Substitutions in a minibinder against the K-box domain of grape TM6

The surface this binder covers is mostly helical: a strip of leucine, isoleucine and methionine side chains, bordered by charged residues and a short loop. It belongs to the K-box domain of the Agamous-like MADS-box protein TM6 from Vitis vinifera. Our binder has 73 residues and lays its first helix along that strip.

Here is the target: YERMQENLRKLKEINNKLRREIRQRMGEDLGDLSIEDLRGLEQKMDASLGLVRERKYHVIKTQTETYRKKVRNLEEQHGNLLLNFEAKCDD

And here is the starting binder: GESPAQRRERMALIVRIKELYAEEVLDSSDHPELVAQAYERLRELFENNPDDLEAQAAGISQIMRDFKAAAAQ

Predicted structure:
């Protein structure tokens, strides 16, 4: 019984610490943090966002290069049509 | 305690943390129209309050509360 009560107390303490950490990452409960703690939190969040952005940037870059290739191909087709037209007119 | 420079640095870090959270939430969202609206509000917030860190921090929080409420509907 007493061991179970101690485990419950430890679990509640861990839960409260995790809930506070979650609120801080949401930009809340920051008033009590030192500048050093705020710098540490900023670095953790920047690293997390960097991983998300790396995936998103790769997708956007791939799509952008695909569209650039399509535009370049259309420009080449247009140029070839103009050369063929000019060749006929010289004839 | 805190010097005016340290207080400004603390508030700048708070704004930065709130920005990073906002970007994480918006980058993960399946609501592209709401995301676009939220980014427009964030842009206006910083344009209208370039030197008011407290207004920036409060504004980011309000924009994100509005975004989450709209996304939950």
């Amino acid at each position: 019984y007493e061991r179970m009560q101690e485990n419950l107390r430890k679990l509640k303490e861990i839960n409260n610490k995790l809930r506070r950490e979650i609120r801080q990452r949401m930009g809340e409960d920051l008033g009590d943090l030192s500048i050093e703690d705020l710098r540490g939190l900023e670095q953790k969040m920047d690293a997390s966002l960097g991983l998300v952005r790396e995936r998103k940037y790769h997708v956007i870059k791939t799509q952008t290069e695909t569209y650039r290739k399509k535009v370049r191909n259309l420009e080449e087709q247009h140029g070839n049509l103009l050369l063929n037209f000019e060749a006929k007119c010289d004839d | 305690g805190e010097s005016p420079a340290q207080r400004r640095e603390r508030m700048a870090l708070i704004v930065r943390i709130k920005e990073l959270y906002a970007e994480e939430v918006l980058d993960s969202s399946d609501h592209p129209e709401l995301v676009a609206q939220a980014y427009e509000r964030l842009r206006e917030l910083f344009e209208n309050n370039p030197d008011d860190l407290e207004a920036q921090a409060a504004g980011i929080s309000q924009i994100m509360r509005d975004f989450k409420a709209a996304a939950a509907q």

Every structure and every change in binding comes from prediction, not measurement. We compare each mutant with the reference, the best design so far, beginning with the starting binder.

1. We change leucine 13 to isoleucine, where the leucine rests against the target's Leu38 and Arg39. By the score the mutant is about level with the reference, which stays. Isoleucine keeps the target's Leu38 and trades Arg39 for Ile35 and Glu42, so similar hydrophobic bulk seems to serve equally well.

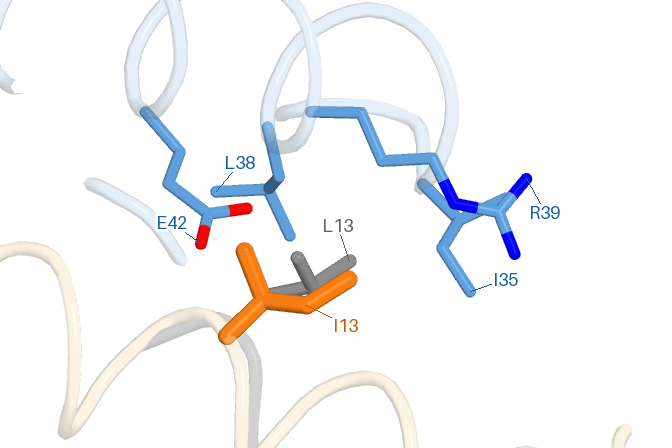
Leucine 13 to isoleucine, with the old side chain gray, the new one orange, and target Ile35, Leu38, Arg39 and Glu42 blue. Dashes in these pictures mark polar contacts in a single prediction; a bond that most other predictions lack is treated as absent in the text.

2. This mutant combines glutamate 9 to alanine with leucine 20 to tyrosine. The glutamate forms a salt bridge with the target's Arg39, and the leucine touches its Met45 and Asp46. The pair underperforms in silico. Tyrosine adds a hydrogen bond to target Asp46 and reaches Leu49, but alanine gives up the salt bridge, and the binder's Ile17 loses target Leu30 and Met45. Either substitution could be responsible.

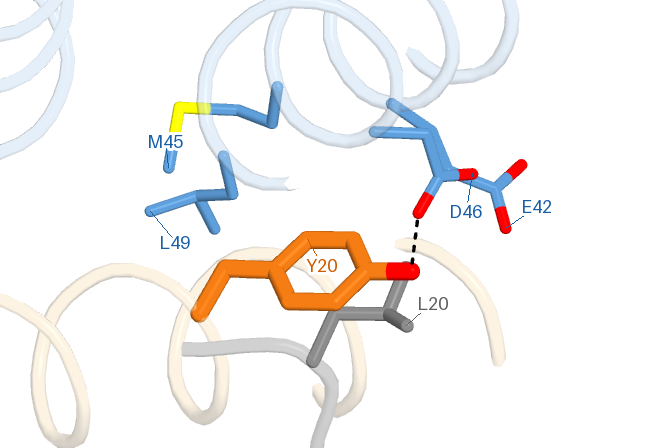
Leucine 20 to tyrosine, beside target Glu42, Met45, Asp46 and Leu49.

3. Next is tyrosine 21 to valine, replacing a ring that lies against the target's Arg25 and Met26. The calculation slightly favors this mutant, and it becomes the reference. Valine touches target Met26 and Met45, while the binder's Glu24 gains a hydrogen bond to target Ser48 and contact with Val52. The small gain may reflect this resettling nearby as much as the valine itself.

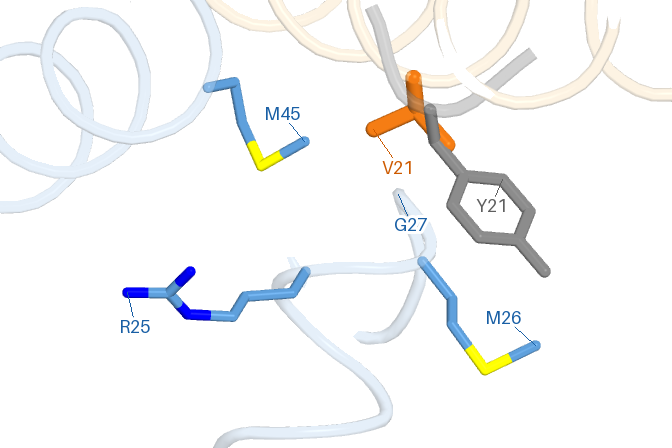
Tyrosine 21 to valine, with target Arg25, Met26, Gly27 and Met45.

4. The binder's Ile14 sits against the target's Leu30 and Leu38, and we change isoleucine 14 to tryptophan. The result is inferior by the score. Tryptophan reaches target Ile22, Arg25 and Met26 but leaves Leu38, and the binder's Arg10 and Arg16 lose polar links to target Leu33 and Asp46, respectively. The large ring probably disturbs its neighbors' fit.

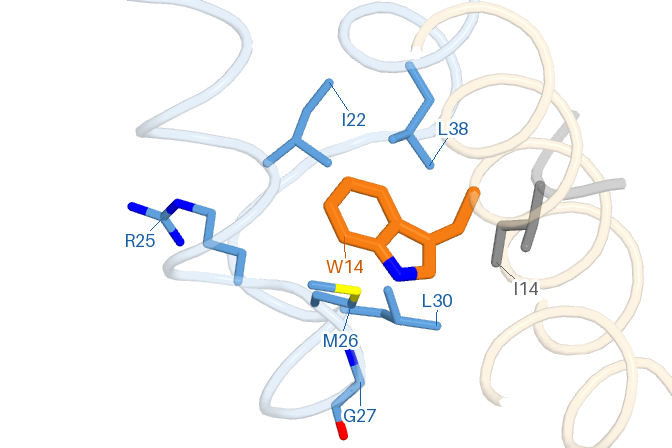
Isoleucine 14 to tryptophan, among target Ile22, Arg25, Met26, Gly27, Leu30 and Leu38.

5. Now take valine 21 to glutamine, at the contact with the target's Met26 and Met45. This mutant is strongly disfavored by the calculation. The binder can no longer be placed reliably, so we have no new contacts to read. A polar amide is plausibly a poor partner for the methionines.

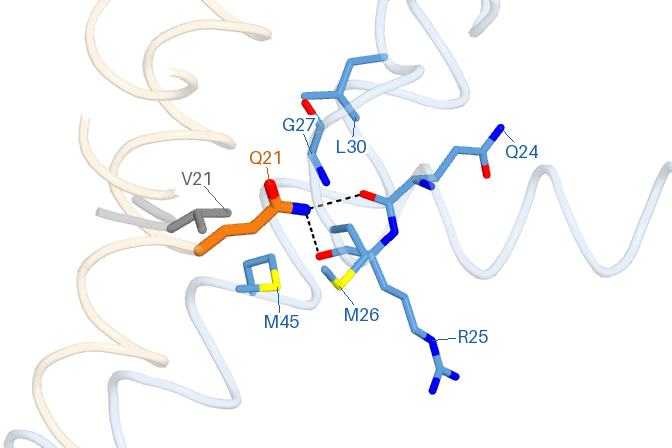
Valine 21 to glutamine, with target Gln24, Arg25, Met26, Gly27, Leu30 and Met45.

6. We pair glutamine 6 to tryptophan with leucine 13 to threonine. The glutamine only grazes the target's Ile35, while the leucine meets its Leu38 and Arg39. In silico, the mutant underperforms. Tryptophan settles on target Ile35 and threonine on Leu38 and Glu42, and the binder's Arg16 loses its salt bridge to target Asp46. Smaller, more polar threonine may cover the strip less well, though we cannot separate its effect from the tryptophan's.

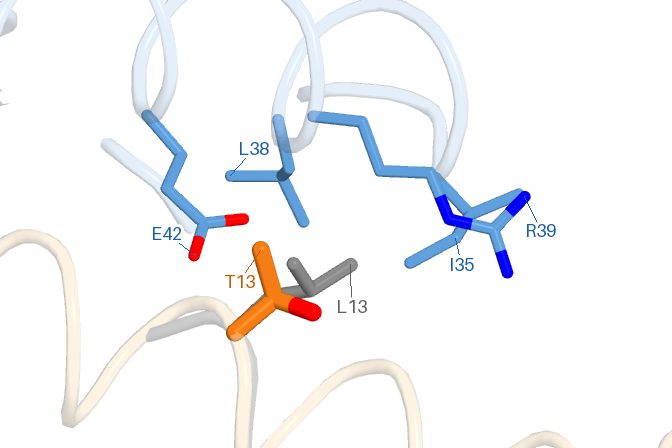
Leucine 13 to threonine, facing target Ile35, Leu38, Arg39 and Glu42.

7. Here leucine 20 to arginine comes with aspartate 27 to asparagine. The leucine contacts the target's Glu42, Met45 and Asp46, and the aspartate pairs with its Arg53. By the score this mutant is far inferior, and its placement is uncertain. Removing the charge that faces target Arg53 is one possible cause, but this mutant alone cannot assign the blame.

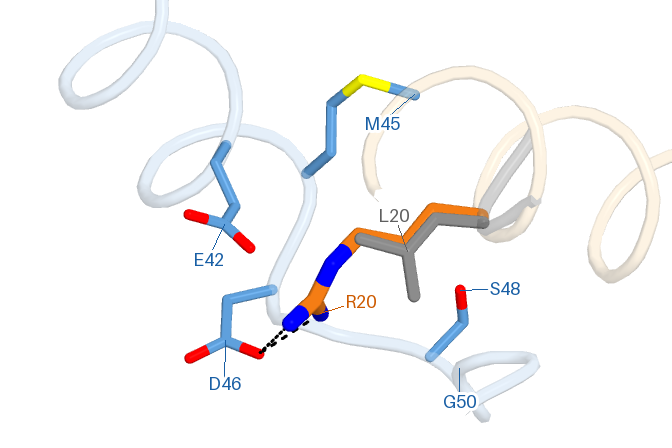
Leucine 20 to arginine, with the old binder overlaid on the new pose, near target Glu42, Met45, Asp46, Ser48 and Gly50.

8. Consider glutamate 2 to lysine together with glutamate 24 to phenylalanine. The former, in a binder loop, brushes the target's Ile35; the latter hydrogen-bonds to its Ser48 and touches Val52. The calculation has no real preference, so we keep the reference. Lysine makes no lasting contact, while phenylalanine spreads over target Met45, Ser48, Leu49 and Val52. That packing may be offset by losing the hydrogen bond and the bridge from binder Arg16 to target Asp46.

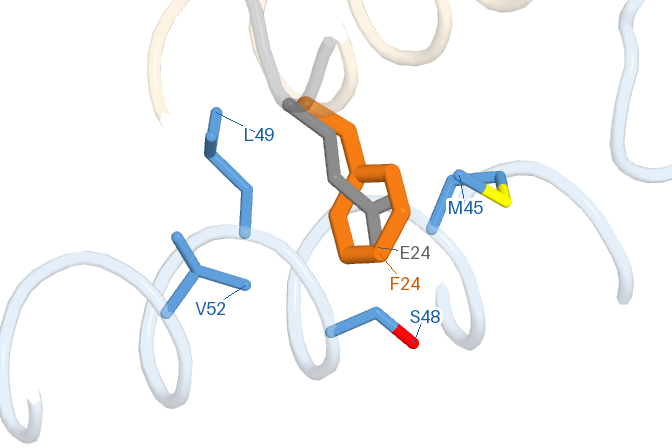
Glutamate 24 to phenylalanine, alongside target Met45, Ser48, Leu49 and Val52.

9. We change glutamate 9 to leucine, where the glutamate touches the target's Ile35 and bridges to its Arg39. The mutant underperforms badly in silico, with no dependable binding arrangement. This suggests that the charge pair matters, and that a hydrophobic side chain cannot stand in for it.

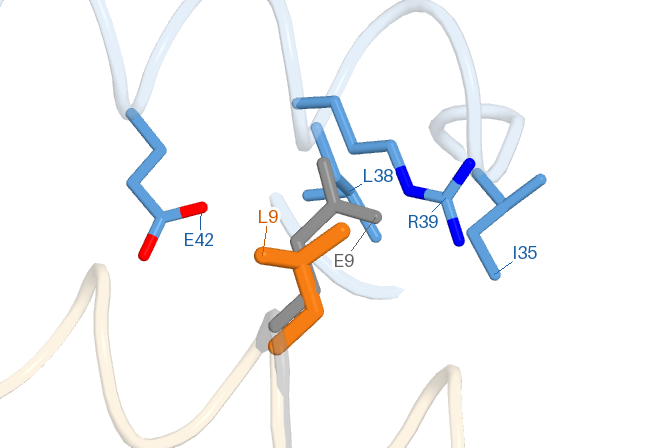
Glutamate 9 to leucine, with the old binder overlaid on the new pose, near target Ile35, Leu38, Arg39 and Glu42.

10. Leucine 20 to tyrosine now appears alone, at the contact with the target's Glu42, Met45 and Asp46. The calculation heavily disfavors it and finds no trustworthy placement. A rigid ring may be hard to accommodate here. Mutant 2 keeps a defined interface with the same tyrosine, so the surrounding sequence seems to affect the cost.

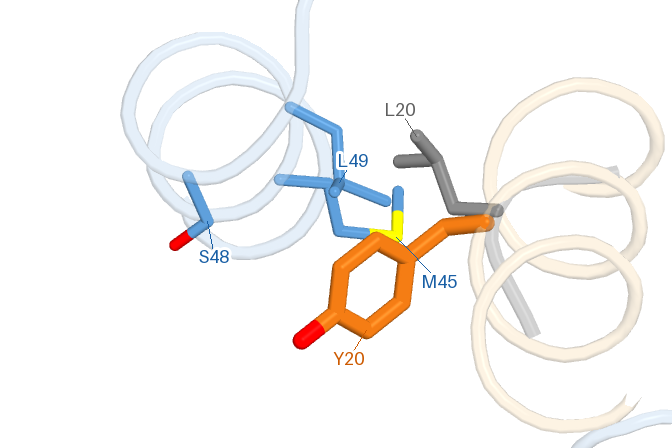
Leucine 20 to tyrosine, with the old binder overlaid on the new pose, near target Met45, Ser48 and Leu49.

11. The binder's Asp27 forms a salt bridge with the target's Arg53, and we change aspartate 27 to glutamate. This mutant is superior by the score and becomes the reference. Glutamate pairs with target Lys56 instead, and the binder's Arg10 gains a hydrogen bond to the backbone of target Gly31 and contact with Ile35. The extra methylene probably gives the same charge better reach into this basic patch.

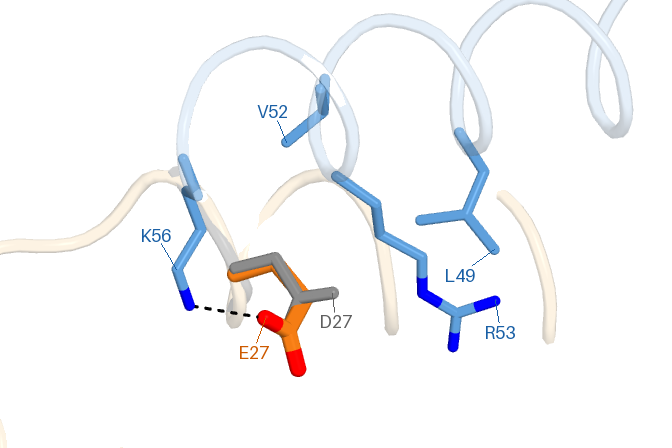
Aspartate 27 to glutamate, with target Leu49, Val52, Arg53 and Lys56.

12. Next come leucine 13 to glutamate and glutamate 27 to threonine. The leucine lies on the target's Leu38 and Arg39, and the glutamate pairs with its Lys56. The mutant is far inferior by the score, and its contacts cannot be read with confidence. Putting a charge against target Leu38 and removing the acid near Lys56 could each contribute.

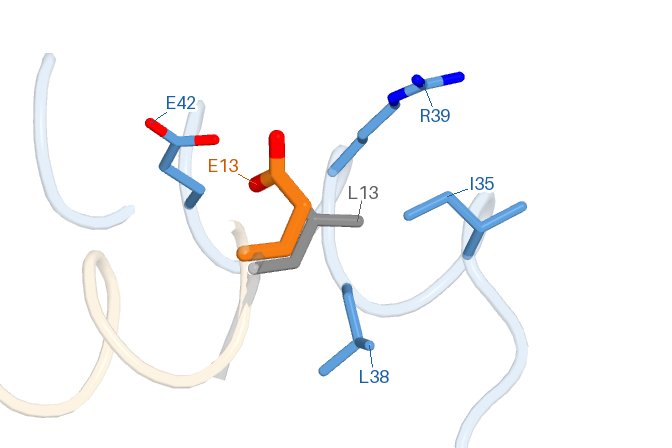
Leucine 13 to glutamate, beside target Ile35, Leu38, Arg39 and Glu42.

13. We combine glutamate 23 to valine with glutamate 27 to tyrosine. The first touches the target's Leu49 and bridges to its Arg53; the second bridges to its Lys56. In silico this pair underperforms by a wide margin, leaving the binder's position unresolved. A likely reason is that neither position now offers an acid to the basic patch.

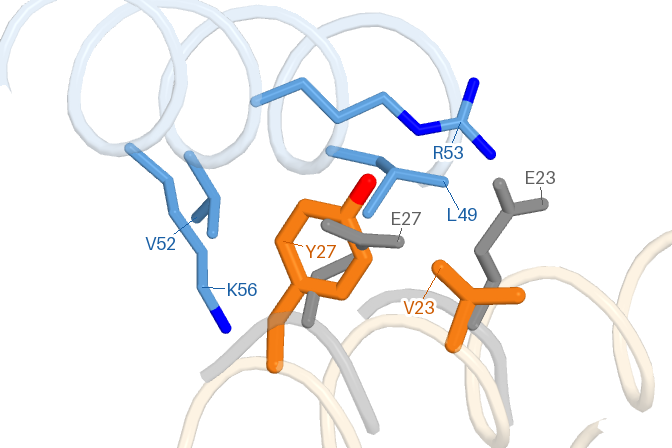
Glutamate 27 to tyrosine and glutamate 23 to valine, with target Leu49, Val52, Arg53 and Lys56.

14. Valine 21 to tyrosine puts the original residue back where valine meets the target's Met26 and Met45. The score is essentially unchanged, and valine stays. Tyrosine now touches both of those methionines as well as target Arg25. Apparently either a small or an aromatic side chain can supply the nonpolar surface here.

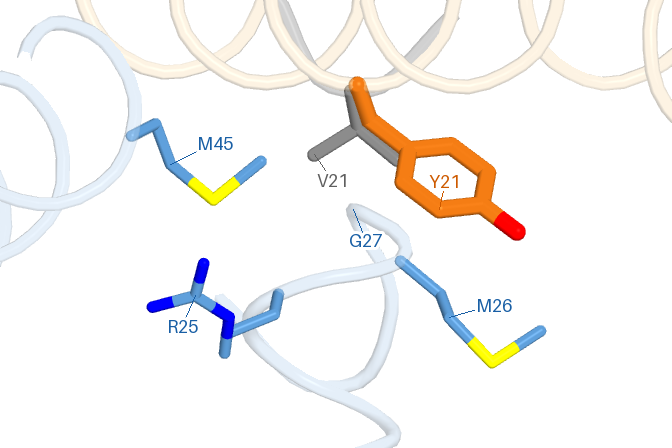
Valine 21 to tyrosine, among target Arg25, Met26, Gly27 and Met45.

15. Now we change glutamate 23 to methionine and glutamate 24 to isoleucine. The first contacts the target's Leu49 and Arg53, the second its Ser48 and Val52. This mutant outperforms the reference in silico and replaces it. Methionine lies on target Leu49, isoleucine covers Met45, Ser48 and Leu49, and the binder's Glu27 switches from target Lys56 to Arg53. Together the substitutions seem to extend the hydrophobic contact while the remaining acid takes over the arginine.

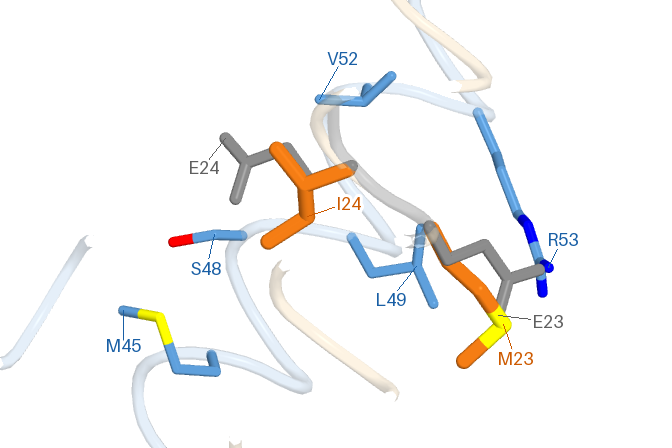
Glutamate 24 to isoleucine and glutamate 23 to methionine, with target Met45, Ser48, Leu49, Val52 and Arg53.

16. Leucine 13 to isoleucine returns, alongside isoleucine 24 to arginine. The old residues touch the target's Leu38 and Arg39, and its Met45, Ser48 and Leu49, respectively. The calculation disfavors the mutant. Position 13 keeps its partners, while arginine leaves target Met45 and Leu49, touches Val52, and hydrogen-bonds to Ser48 and the Arg25 backbone. Since mutant 1 is neutral, lost hydrophobic packing at position 24 is the likelier cause.

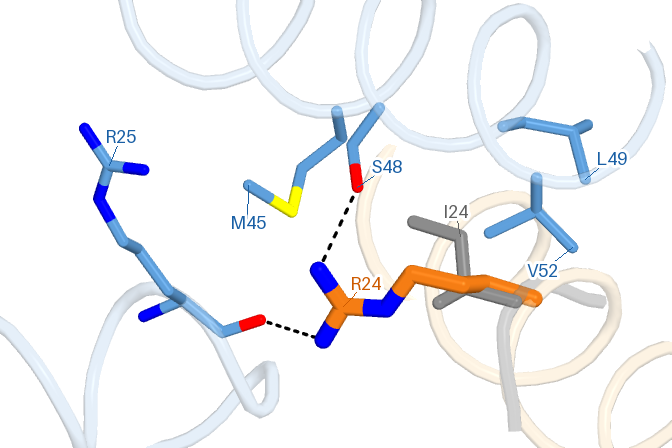
Isoleucine 24 to arginine, near target Arg25, Met45, Ser48, Leu49 and Val52.

17. We take leucine 20 to arginine by itself, where leucine meets the target's Glu42, Met45 and Asp46. Mutant and reference perform about equally in silico, so leucine stays. Arginine keeps those partners and forms salt bridges with both acids, but the binder's Arg16 loses its bridge to target Asp46, so gains and losses may cancel. This points toward the asparagine in mutant 7, although the reference there differs.

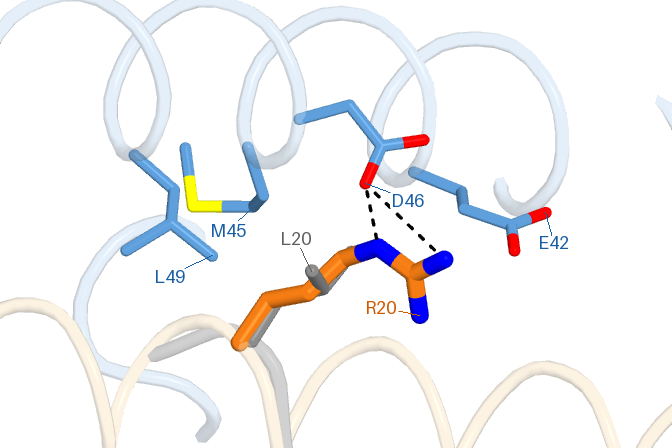
Leucine 20 to arginine, facing target Glu42, Met45, Asp46 and Leu49.

18. The binder's Ser28 only skims the target's Val52, and we change serine 28 to methionine. By the score the mutant is slightly inferior. Methionine does rest on that valine, and the binder's Glu27 adds a bridge to target Lys56, but binder Ile17, Lys18 and Ile24 lose target Leu30, Gly27 and Met45, respectively. Extra bulk at the edge may loosen the center.

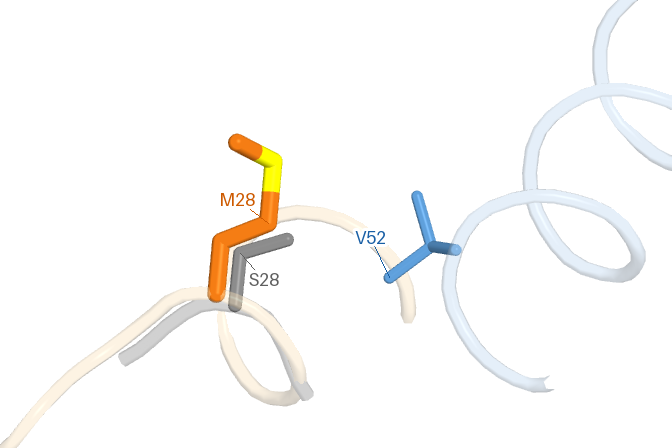
Serine 28 to methionine, beside target Val52.

The best design overall is mutant 15, which carries tyrosine 21 to valine, glutamate 23 to methionine, glutamate 24 to isoleucine and aspartate 27 to glutamate. It is far superior to the starting binder by the score, and its interface is predicted with moderate confidence.

Here is its sequence: GESPAQRRERMALIVRIKELVAMIVLESSDHPELVAQAYERLRELFENNPDDLEAQAAGISQIMRDFKAAAAQ

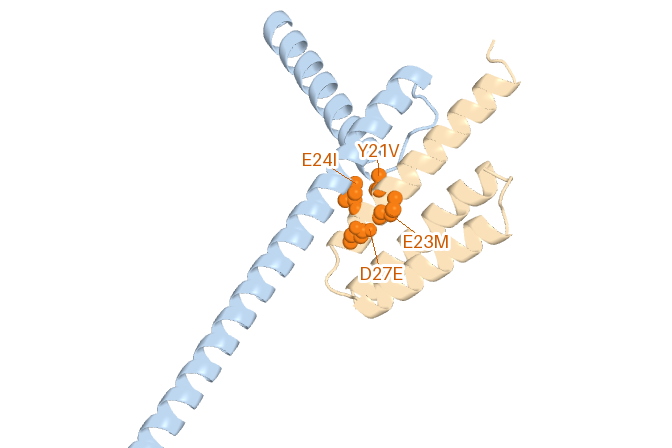
The whole final complex, with the target pale blue, the binder pale orange, and side chains that differ from the start as orange spheres.

So what does this target want? The predictions favor a helix with a hydrophobic face of moderate bulk. The binder's Leu13, Ile14 and Ile17 gather around target Leu38, and its Leu20, Val21, Met23 and Ile24 continue over target Met26, Met45 and Leu49, with the last two binder residues supported as a pair. There is some latitude: isoleucine at 13, arginine at 20 and tyrosine at 21 can each be about neutral.

Around that face, the predictions favor complementary charges: binder Glu9 against target Arg39, and an acid at 27, preferably glutamate, near target Arg53 and Lys56. The binder's Arg16 pairs with target Glu42 and Asp46, and its Arg10 and Lys18 hold the target's loop backbone, though these, like Ile17, are never substituted here.

The calculations argue against tryptophan at binder position 14, tyrosine at 20, glutamine at 21, loss of the acid at 9 and, mildly, methionine at 28. On the weaker evidence of paired substitutions, they also disfavor polar residues at 13, arginine at 24 and loss of the acid at 27.